Scientist: The design is a 94-residue minibinder against a calcineurin-like phosphoesterase from Colletotrichum, possibly a single domain of it.

Target: MQYPQSSTGEYALLFREQYAVPDTKITILGCTLFSAIPAHAMTPVSNGLNDFRSIDGWTMEEHCREHQEDLRWLNDRVKSIASADPESKIVILTHYSPTVDSRAVEARHANNPLRFGFQTNLPNEDCWTSRNVKLWAFGHTHFNCDFTDEKSGTWVYTNQRGYNFESAAGFRQDHFLNLD

Starting design: MRVQIITIETPRGKTLEELLSDPEFRERLIREIAESLKSHPELRERFLKHKDDIIEEALRRAREGERGAPDEFGINLYNFPELDPLPVVIVDKR

The two are predicted to dock like this:
């Protein structure tokens, strides 16, 4: 049976969730990711980011713990999917950035100590290095990028509309990505 | 398969439930999604036919404390009390 419901959409929870796209070899993995915040950045990030000022009960410790949980889950899912079918294609969707590449961050923010609250360098993680991961899209940085990481081959993409529907630089209305 | 990935950041201090309950935000969100589908008129028409159901399901999930989910057109709406950006993902299978 064909899956016309898949082309008409489904509602699924994206807290550590996977969605196998019907009639394809594509699996979408979604989670928040959060970020790894080094000890020297914890106080400035805690004081400077609205995530920690505006969200009651959310601590630096919980942020970092959830990052490790999401990362472990992503690595496990990528490894499992690739082992089950080496021709599988994986799309990862996160809220936080999986890279510190200068192409993924606005130049004026490259040395901002608050950046550790938005991005994490993942050079040795299975979810970053796997050849089965074809696309990783994210948000939260307010900076749009579209490039392929030369080492992993992963397509790194954002298309962020911006706050209150104000355009971020590089936002592309009606832009589609071909995964074949 | 093609995908459209749009991230819409929510205003600071507002939850997804508060935003999706606001008629002006809903109308603007619907227009933005429909504009993002303008080169695919059959998908755009299907979205417009079901727009209220799609938004109400996202609102139901936000009220029940669920994190975001792909919706009928692959719109990925996250509701994290700890976070204010709202990613939107639209999946178009051919």
């Amino acid at each position: 049976m064909q899956y016309p419901q898949s082309s008409t959409g489904e509602y699924a929870l994206l807290f550590r969730e996977q969605y196998a796209v019907p009639d394809t070899k594509i699996t979408i993995l979604g989670c928040t990711l959060f970020s790894a915040i080094p000890a020297h950045a914890m106080t400035p990030v805690s004081n400077g980011l609205n995530d920690f000022r505006s969200i009651d009960g959310w601590t630096m410790e919980e942020h970092c713990r959830e990052h490790q949980e999401d990362l472990r889950w992503l690595n496990d899912r990528v490894k499992s999917i690739a082992s089950a079918d080496p021709e599988s294609k994986i799309v990862i969707l996160t809220h936080y950035s999986p890279t510190v590449d200068s192409r993924a961050v606005e130049a004026r923010h490259a040395n901002n100590p608050l950046r550790f609250g938005f991005q994490t360098n993942l050079p040795n993680e299975d979810c970053w290095t796997s050849r089965n991961v074809k696309l990783w899209a994210f948000g939260h940085t307010h900076f749009n990028c579209d490039f392929t990481d030369e080492k992993s081959g992963t397509w790194v993409y954002t298309n962020q509309r911006g706050y209150n529907f104000e355009s971020a630089a590089g936002f592309r209305q009606d832009h589609f990505l071909n995964l074949d | 398969m093609r995908v459209q990935i749009i991230t819409i950041e929510t205003p600071r201090g507002k939850t997804l439930e508060e935003l999706l309950s606001d008629p002006e935000f809903r109308e603007r969100l619907i227009r933005e999604i429909a504009e993002s589908l303008k080169s695919h008129p059959e998908l755009r028409e299907r979205f417009l036919k079901h727009k209220d159901d799609i938004i109400e399901e996202a609102l139901r999930r936000a009220r029940e404390g669920e994190r975001g989910a792909p919706d009928e057109f692959g719109i990925n709406l996250y509701n994290f009390p700890e976070l204010d950006p709202l990613p939107v993902v639209i999946v178009d299978k051919r």

How does it sit?

Colleague: Its first strand forms backbone hydrogen bonds with target Asn159, Arg161, Leu177 and Leu179. Its second helix covers target Phe165, and its third strand reaches Leu93 and His95. Every structure and outcome here is computed rather than measured. Each round starts from the best design so far, the parent.

Scientist: The first replacement is Glu9 to Leu. The glutamate hydrogen-bonds to target His142. Is the variant predicted to bind more strongly?

Colleague: No, it appears to bind more weakly. No reliable pose emerges, so any reason is tentative, but leucine cannot make that side-chain bond.

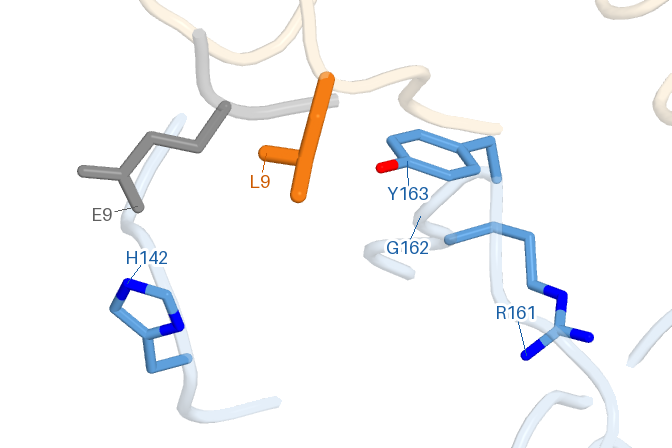
Glu9 to Leu near target His142 and Tyr163, with the old side chain gray, the new one orange and target residues blue. Only one of the repeated predictions is pictured each time, with dashes for its possible hydrogen bonds; some don't hold up in repeat predictions, and the text doesn't count them.

Scientist: Take Glu35 to Arg with Ile54 to Pro. Glu35 grazes target Gln173, and Ile54 rests against Tyr11. How does predicted affinity change?

Colleague: It probably falls, and the binder's placement is uncertain. Proline may disrupt the third helix, though the charge reversal could also contribute.

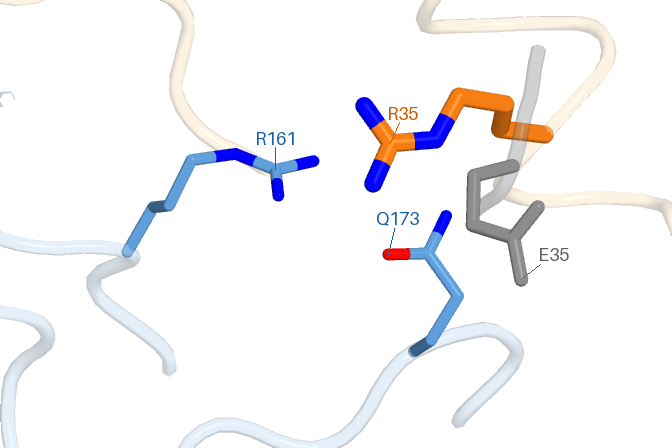
Glu35 to Arg near target Arg161 and Gln173.

Scientist: Met1 touches target Ile26 and bonds through its backbone to Leu179 and Asp180. True or false: Met1 to Leu would boost predicted affinity.

Colleague: False; predicted affinity goes down. Without a trustworthy pose, I can only suggest that flexible methionine fits better than branched leucine.

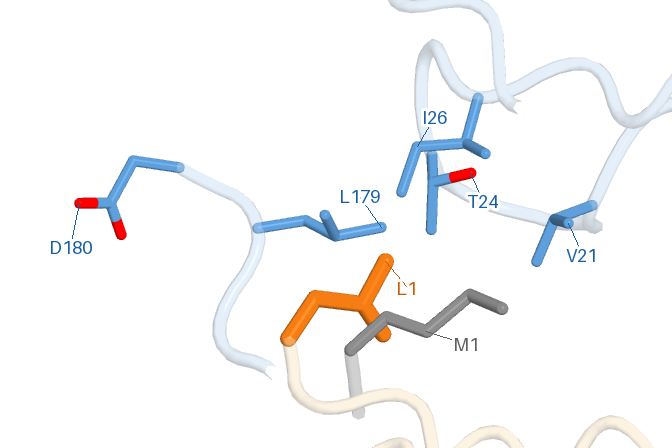
Met1 to Leu near target Ile26, Leu179 and Asp180.

Scientist: Pro85 lies against target His95. Compare Pro85 to Thr with the parent: which is modelled to bind more tightly?

Colleague: The variant, which becomes the parent. Threonine keeps the contact and adds a hydrogen bond to His95. The pose shifts, and binder Gln4 and Glu32 gain hydrogen bonds too, so the benefit may be spread out.

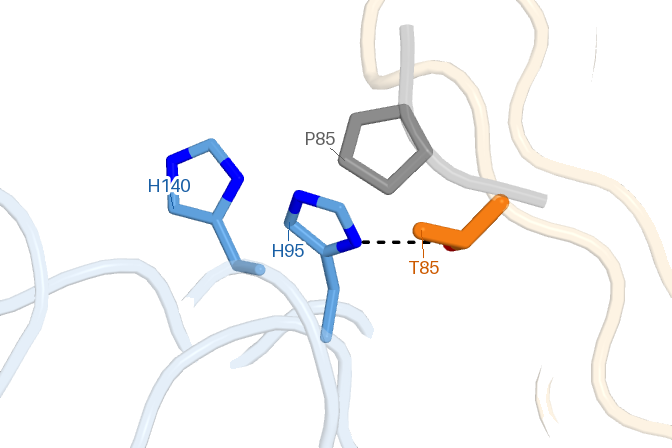
Pro85 to Thr near target His95 and His140.

Scientist: Now Ile75 to Pro with Thr85 to Pro. Ile75 has no lasting target contact, while Thr85 bonds to His95. Is stronger binding predicted?

Colleague: No, it appears far weaker, in a different pose. Pro75 brushes target Phe34, and Pro85 touches His95 without the bond. Besides undoing the previous gain, this puts proline into the second strand, which may distort it.

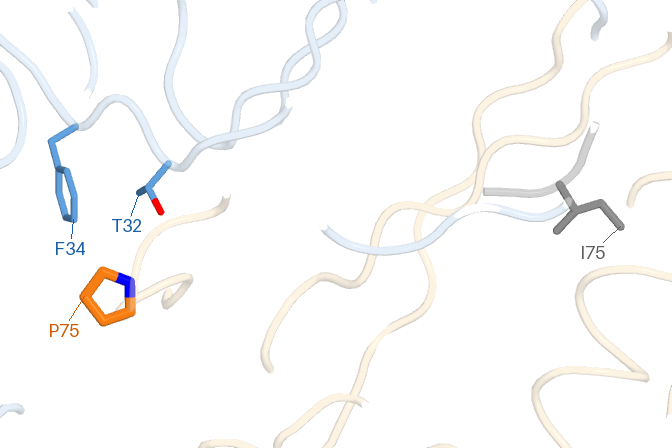
Ile75 to Pro near target Thr32 and Phe34, with the old binder overlaid on the new pose.

Scientist: Binder Val91 touches target Val21. How does Val91 to Ala change expected affinity?

Colleague: It probably leaves it unchanged, so the parent stays. Alanine loses the contact and the pose shifts, suggesting that this small hydrophobic patch is dispensable.

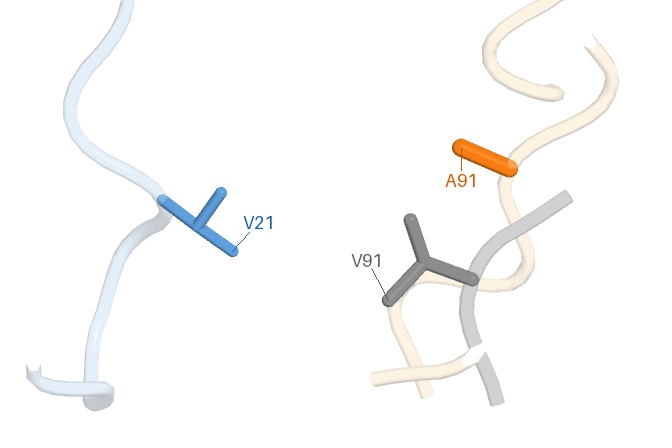
Val91 to Ala near target Val21.

Scientist: Arg67 touches target Tyr11 and forms a salt bridge with Glu17. True or false: Arg67 to Phe would raise predicted affinity.

Colleague: False; predicted affinity stays level, and arginine is kept. The ring lies against target Phe15, Glu17, Gln18, Tyr19 and Ile28, perhaps just compensating for the lost salt bridge.

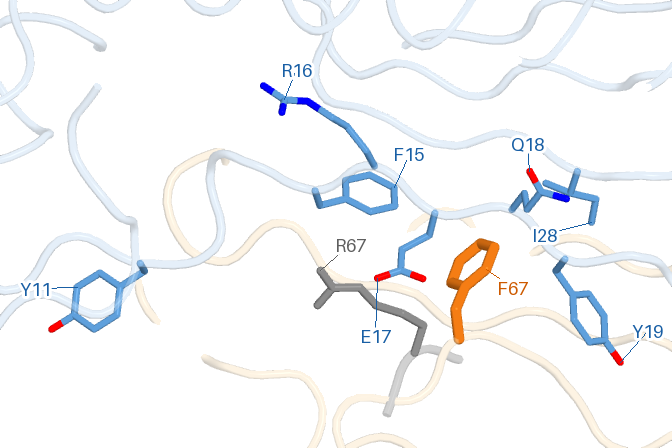
Arg67 to Phe near target Phe15, Glu17, Tyr19 and Ile28.

Scientist: Val3, in the first strand, contacts target Leu177 and Leu179. Which is predicted to bind more tightly, Val3 to Leu or the parent?

Colleague: The parent. Leucine keeps the backbone bond to Leu177 and touches target Val91 and Leu179, but binder Ile5 loses contact with Leu135. The extra bulk may nudge the strand out of place.

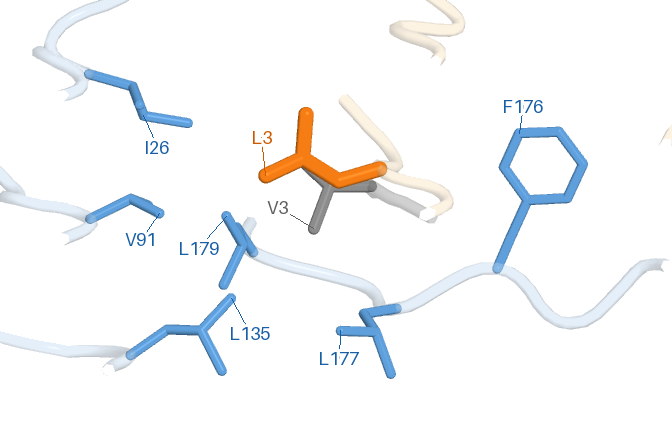
Val3 to Leu near target Val91, Leu177 and Leu179.

Scientist: Next come Glu82 to Ser and Pro87 to Gln. Glu82 touches target Ile55, and Pro87 has no stable contact. Is this variant predicted to bind more strongly?

Colleague: Yes, it appears to, and both replacements carry forward. Ser82 nestles against target Leu13 and Ile55, and Gln87 hydrogen-bonds to the backbone of Thr94. As the pose shifts, binder Arg12 bonds to Ser54 and binder Leu43 meets Phe176. Removing a charge beside hydrophobic residues could help, as could the new bond, but their shares are unknown.

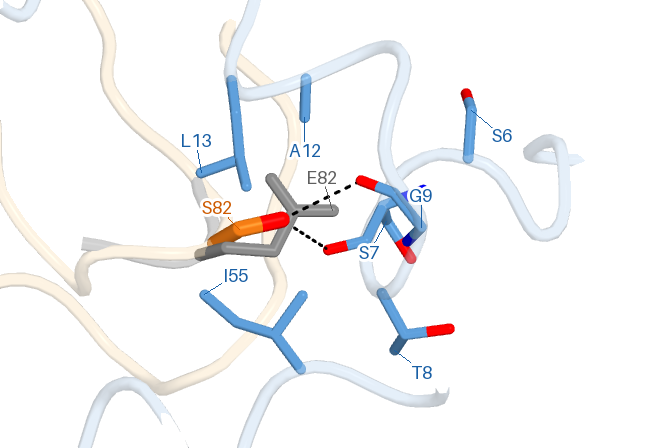
Glu82 to Ser near target Ala12, Leu13 and Ile55.

Scientist: How do Thr10 to Val and Leu83 to Gly change predicted affinity? Thr10 makes no consistent contact, and Leu83 touches target Leu13 and His95.

Colleague: They probably lower it. Val10 only skims target Tyr163, Gly83 holds nothing, and binder Tyr78 leaves Phe15 and Leu93 in a shifted pose. Losing the leucine's packing is a plausible cause.

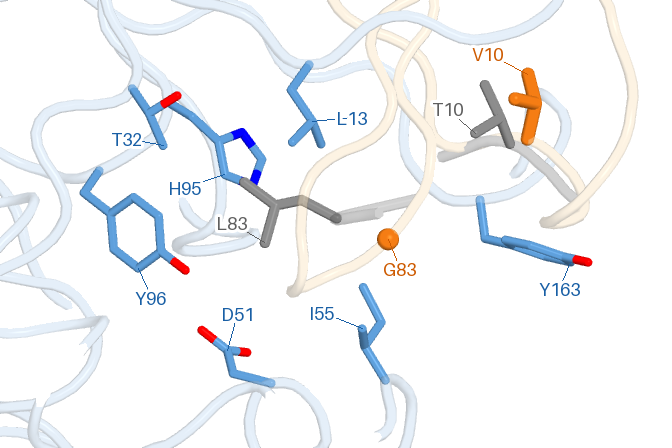
Leu83 to Gly and Thr10 to Val near target Leu13, His95 and Tyr163.

Scientist: Arg46 has no regular target contact in this parent. True or false: Arg46 to Lys with Leu83 to Gly would boost predicted affinity.

Colleague: False; it is predicted to drop. Neither new residue engages the target, and the pose moves. Both variants with Gly83 fare worse, which implicates it, though it never appears alone.

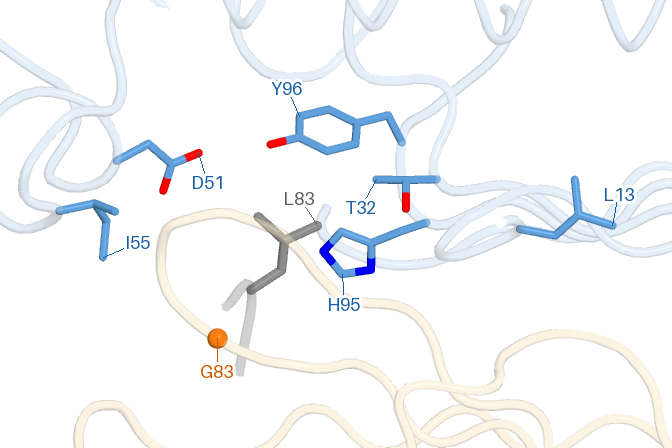
Leu83 to Gly near target Leu13, Ile55 and His95.

Scientist: Arg12 bonds to target Ser54, while Glu18 has no persistent contact. Compare Arg12 to Asn plus Glu18 to Arg with the parent: which should bind more tightly?

Colleague: The parent, by prediction. Neither new residue holds the target, and binder Tyr78 and Phe80 slide from Phe15 to Leu14. Asparagine may be too short to reach Ser54, although Arg18 could also matter.

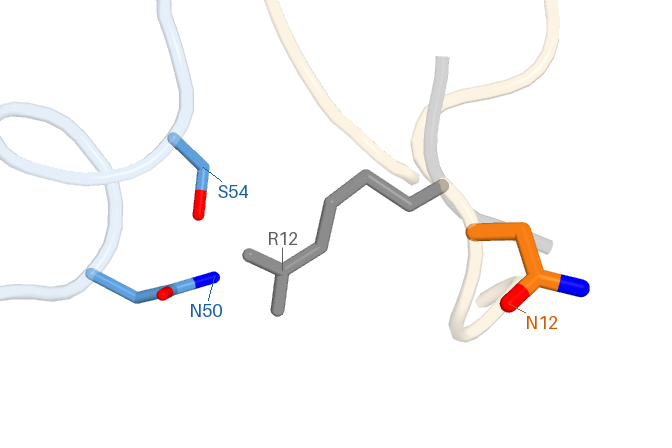
Arg12 to Asn near target Asn50 and Ser54.

Scientist: Consider Glu35 to Asp with Asp84 to Arg. Glu35 now rests against target Gln173, and Asp84 brushes Asn50. Is stronger binding expected?

Colleague: No, it appears weaker. Asp35 still meets Gln173, and Arg84 grazes target Tyr163, which explains little. Elsewhere, binder His40 loses its bond to Asp174, and Leu43 leaves Phe176.

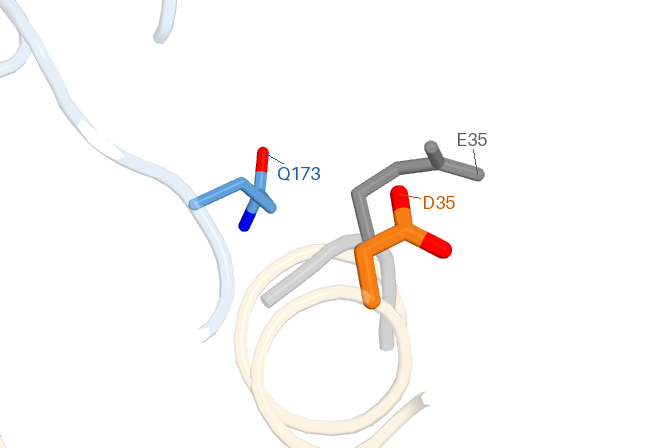
Glu35 to Asp near target Gln173.

Scientist: Leu37 contacts target Phe176, and Lys93 hydrogen-bonds to the backbone of Pro22. How do Leu37 to Ile and Lys93 to Glu change predicted affinity?

Colleague: They probably lower it sharply. Ile37 keeps Phe176, but Glu93 merely brushes target Val21 and Pro22, and a carboxylate cannot donate to a backbone carbonyl. Binder Glu32, Lys38 and His40 also lose bonds around Gln173 and Asp174, so isoleucine may be disturbing the helix as well.

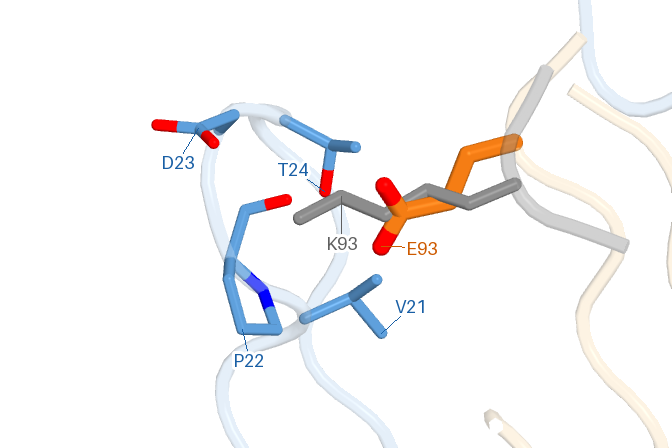
Lys93 to Glu near target Val21, Pro22 and Asp23.

Scientist: Gln4 lies along target Asp174, His175 and Phe176, bonding to the His175 backbone, and Arg28 covers Phe165. True or false: Gln4 to Leu with Arg28 to Lys would boost predicted affinity.

Colleague: False; predicted affinity goes down. Both keep their packing, but leucine cannot make the hydrogen bond, and binder Lys38 and His40 lose theirs to Asp174. That polar network is the likelier casualty, though lysine is not cleared.

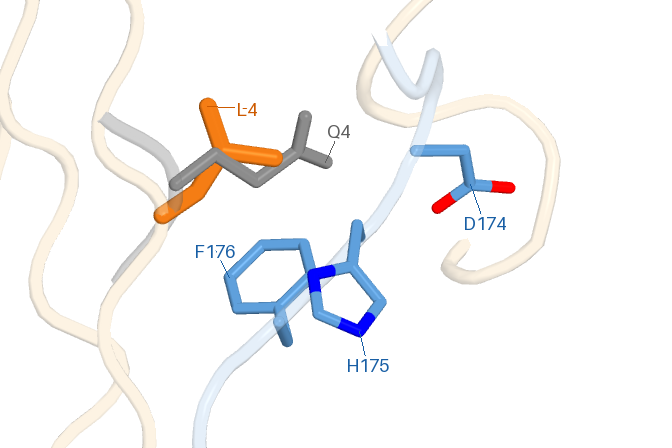
Gln4 to Leu near target Asp174, His175 and Phe176.

Scientist: Ile5 touches target Ala137 and bonds through its backbone to Asn159, while Leu43 touches Phe176. Which is modelled to bind more tightly, Ile5 to Leu with Leu43 to Asn, or the parent?

Colleague: The parent, by a wide margin. Leu5 keeps the backbone bond but trades Ala137 for target Leu93, Leu135 and Tyr157. Asn43 loses Phe176. Exposing that ring could be costly, as could replacing strand-favoring isoleucine.

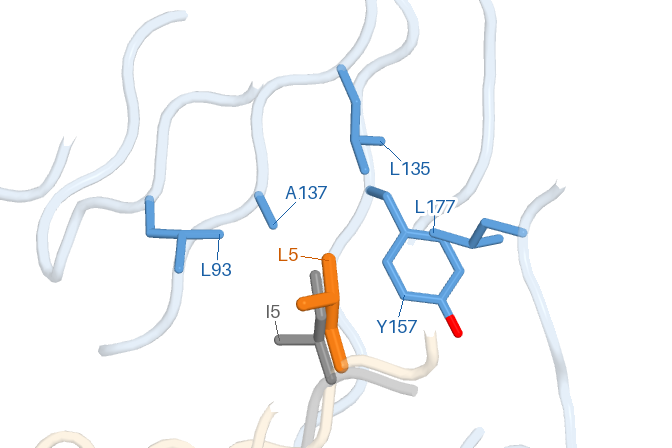
Ile5 to Leu near target Leu93, Leu135, Ala137 and Tyr157.

Scientist: Which design comes out best overall?

Colleague: The one carrying Glu82 to Ser, Pro85 to Thr and Pro87 to Gln. It is predicted to bind far better than the start, with a confidently modelled interface.

Final design: MRVQIITIETPRGKTLEELLSDPEFRERLIREIAESLKSHPELRERFLKHKDDIIEEALRRAREGERGAPDEFGINLYNFPSLDTLQVVIVDKR

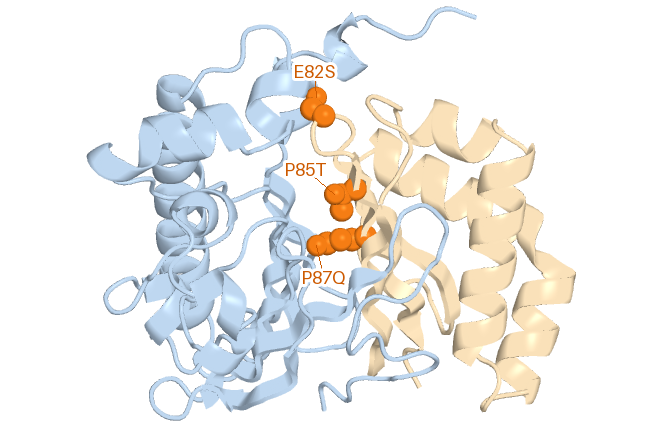
The final complex, with the target pale blue, the binder pale orange and side chains that differ from the start as orange spheres.

Scientist: So what does this target want from a binder?

Colleague: The predictions favor a first strand bonded to target Asn159, Arg161, Leu177 and Leu179, with methionine at binder position 1, compact valine at 3, glutamate at 9 and probably isoleucine at 5. Target Phe176 is covered by binder Leu37, His40 and Leu43, beside a polar network linking binder Gln4, Glu32 and residues 38 to 40 with target residues 173 to 175. Binder Glu32 also forms a salt bridge with Arg161.

Around target Leu13, Ile55, Thr94 and His95, the favored binder combination is small, uncharged Ser82, hydrophobic Leu83, Thr85 and the hydrogen-bonding Gln87. Thr85 still touches His95 in the final model, though without its earlier bond. Long donors at binder positions 12 and 93 reach target Ser54 and Pro22, while positions 67 and 91 tolerate the replacements tried.

The predictions argue against prolines within helices or strands, stripping hydrophobic cover, and giving up these hydrogen bonds, although much of that evidence comes from paired replacements.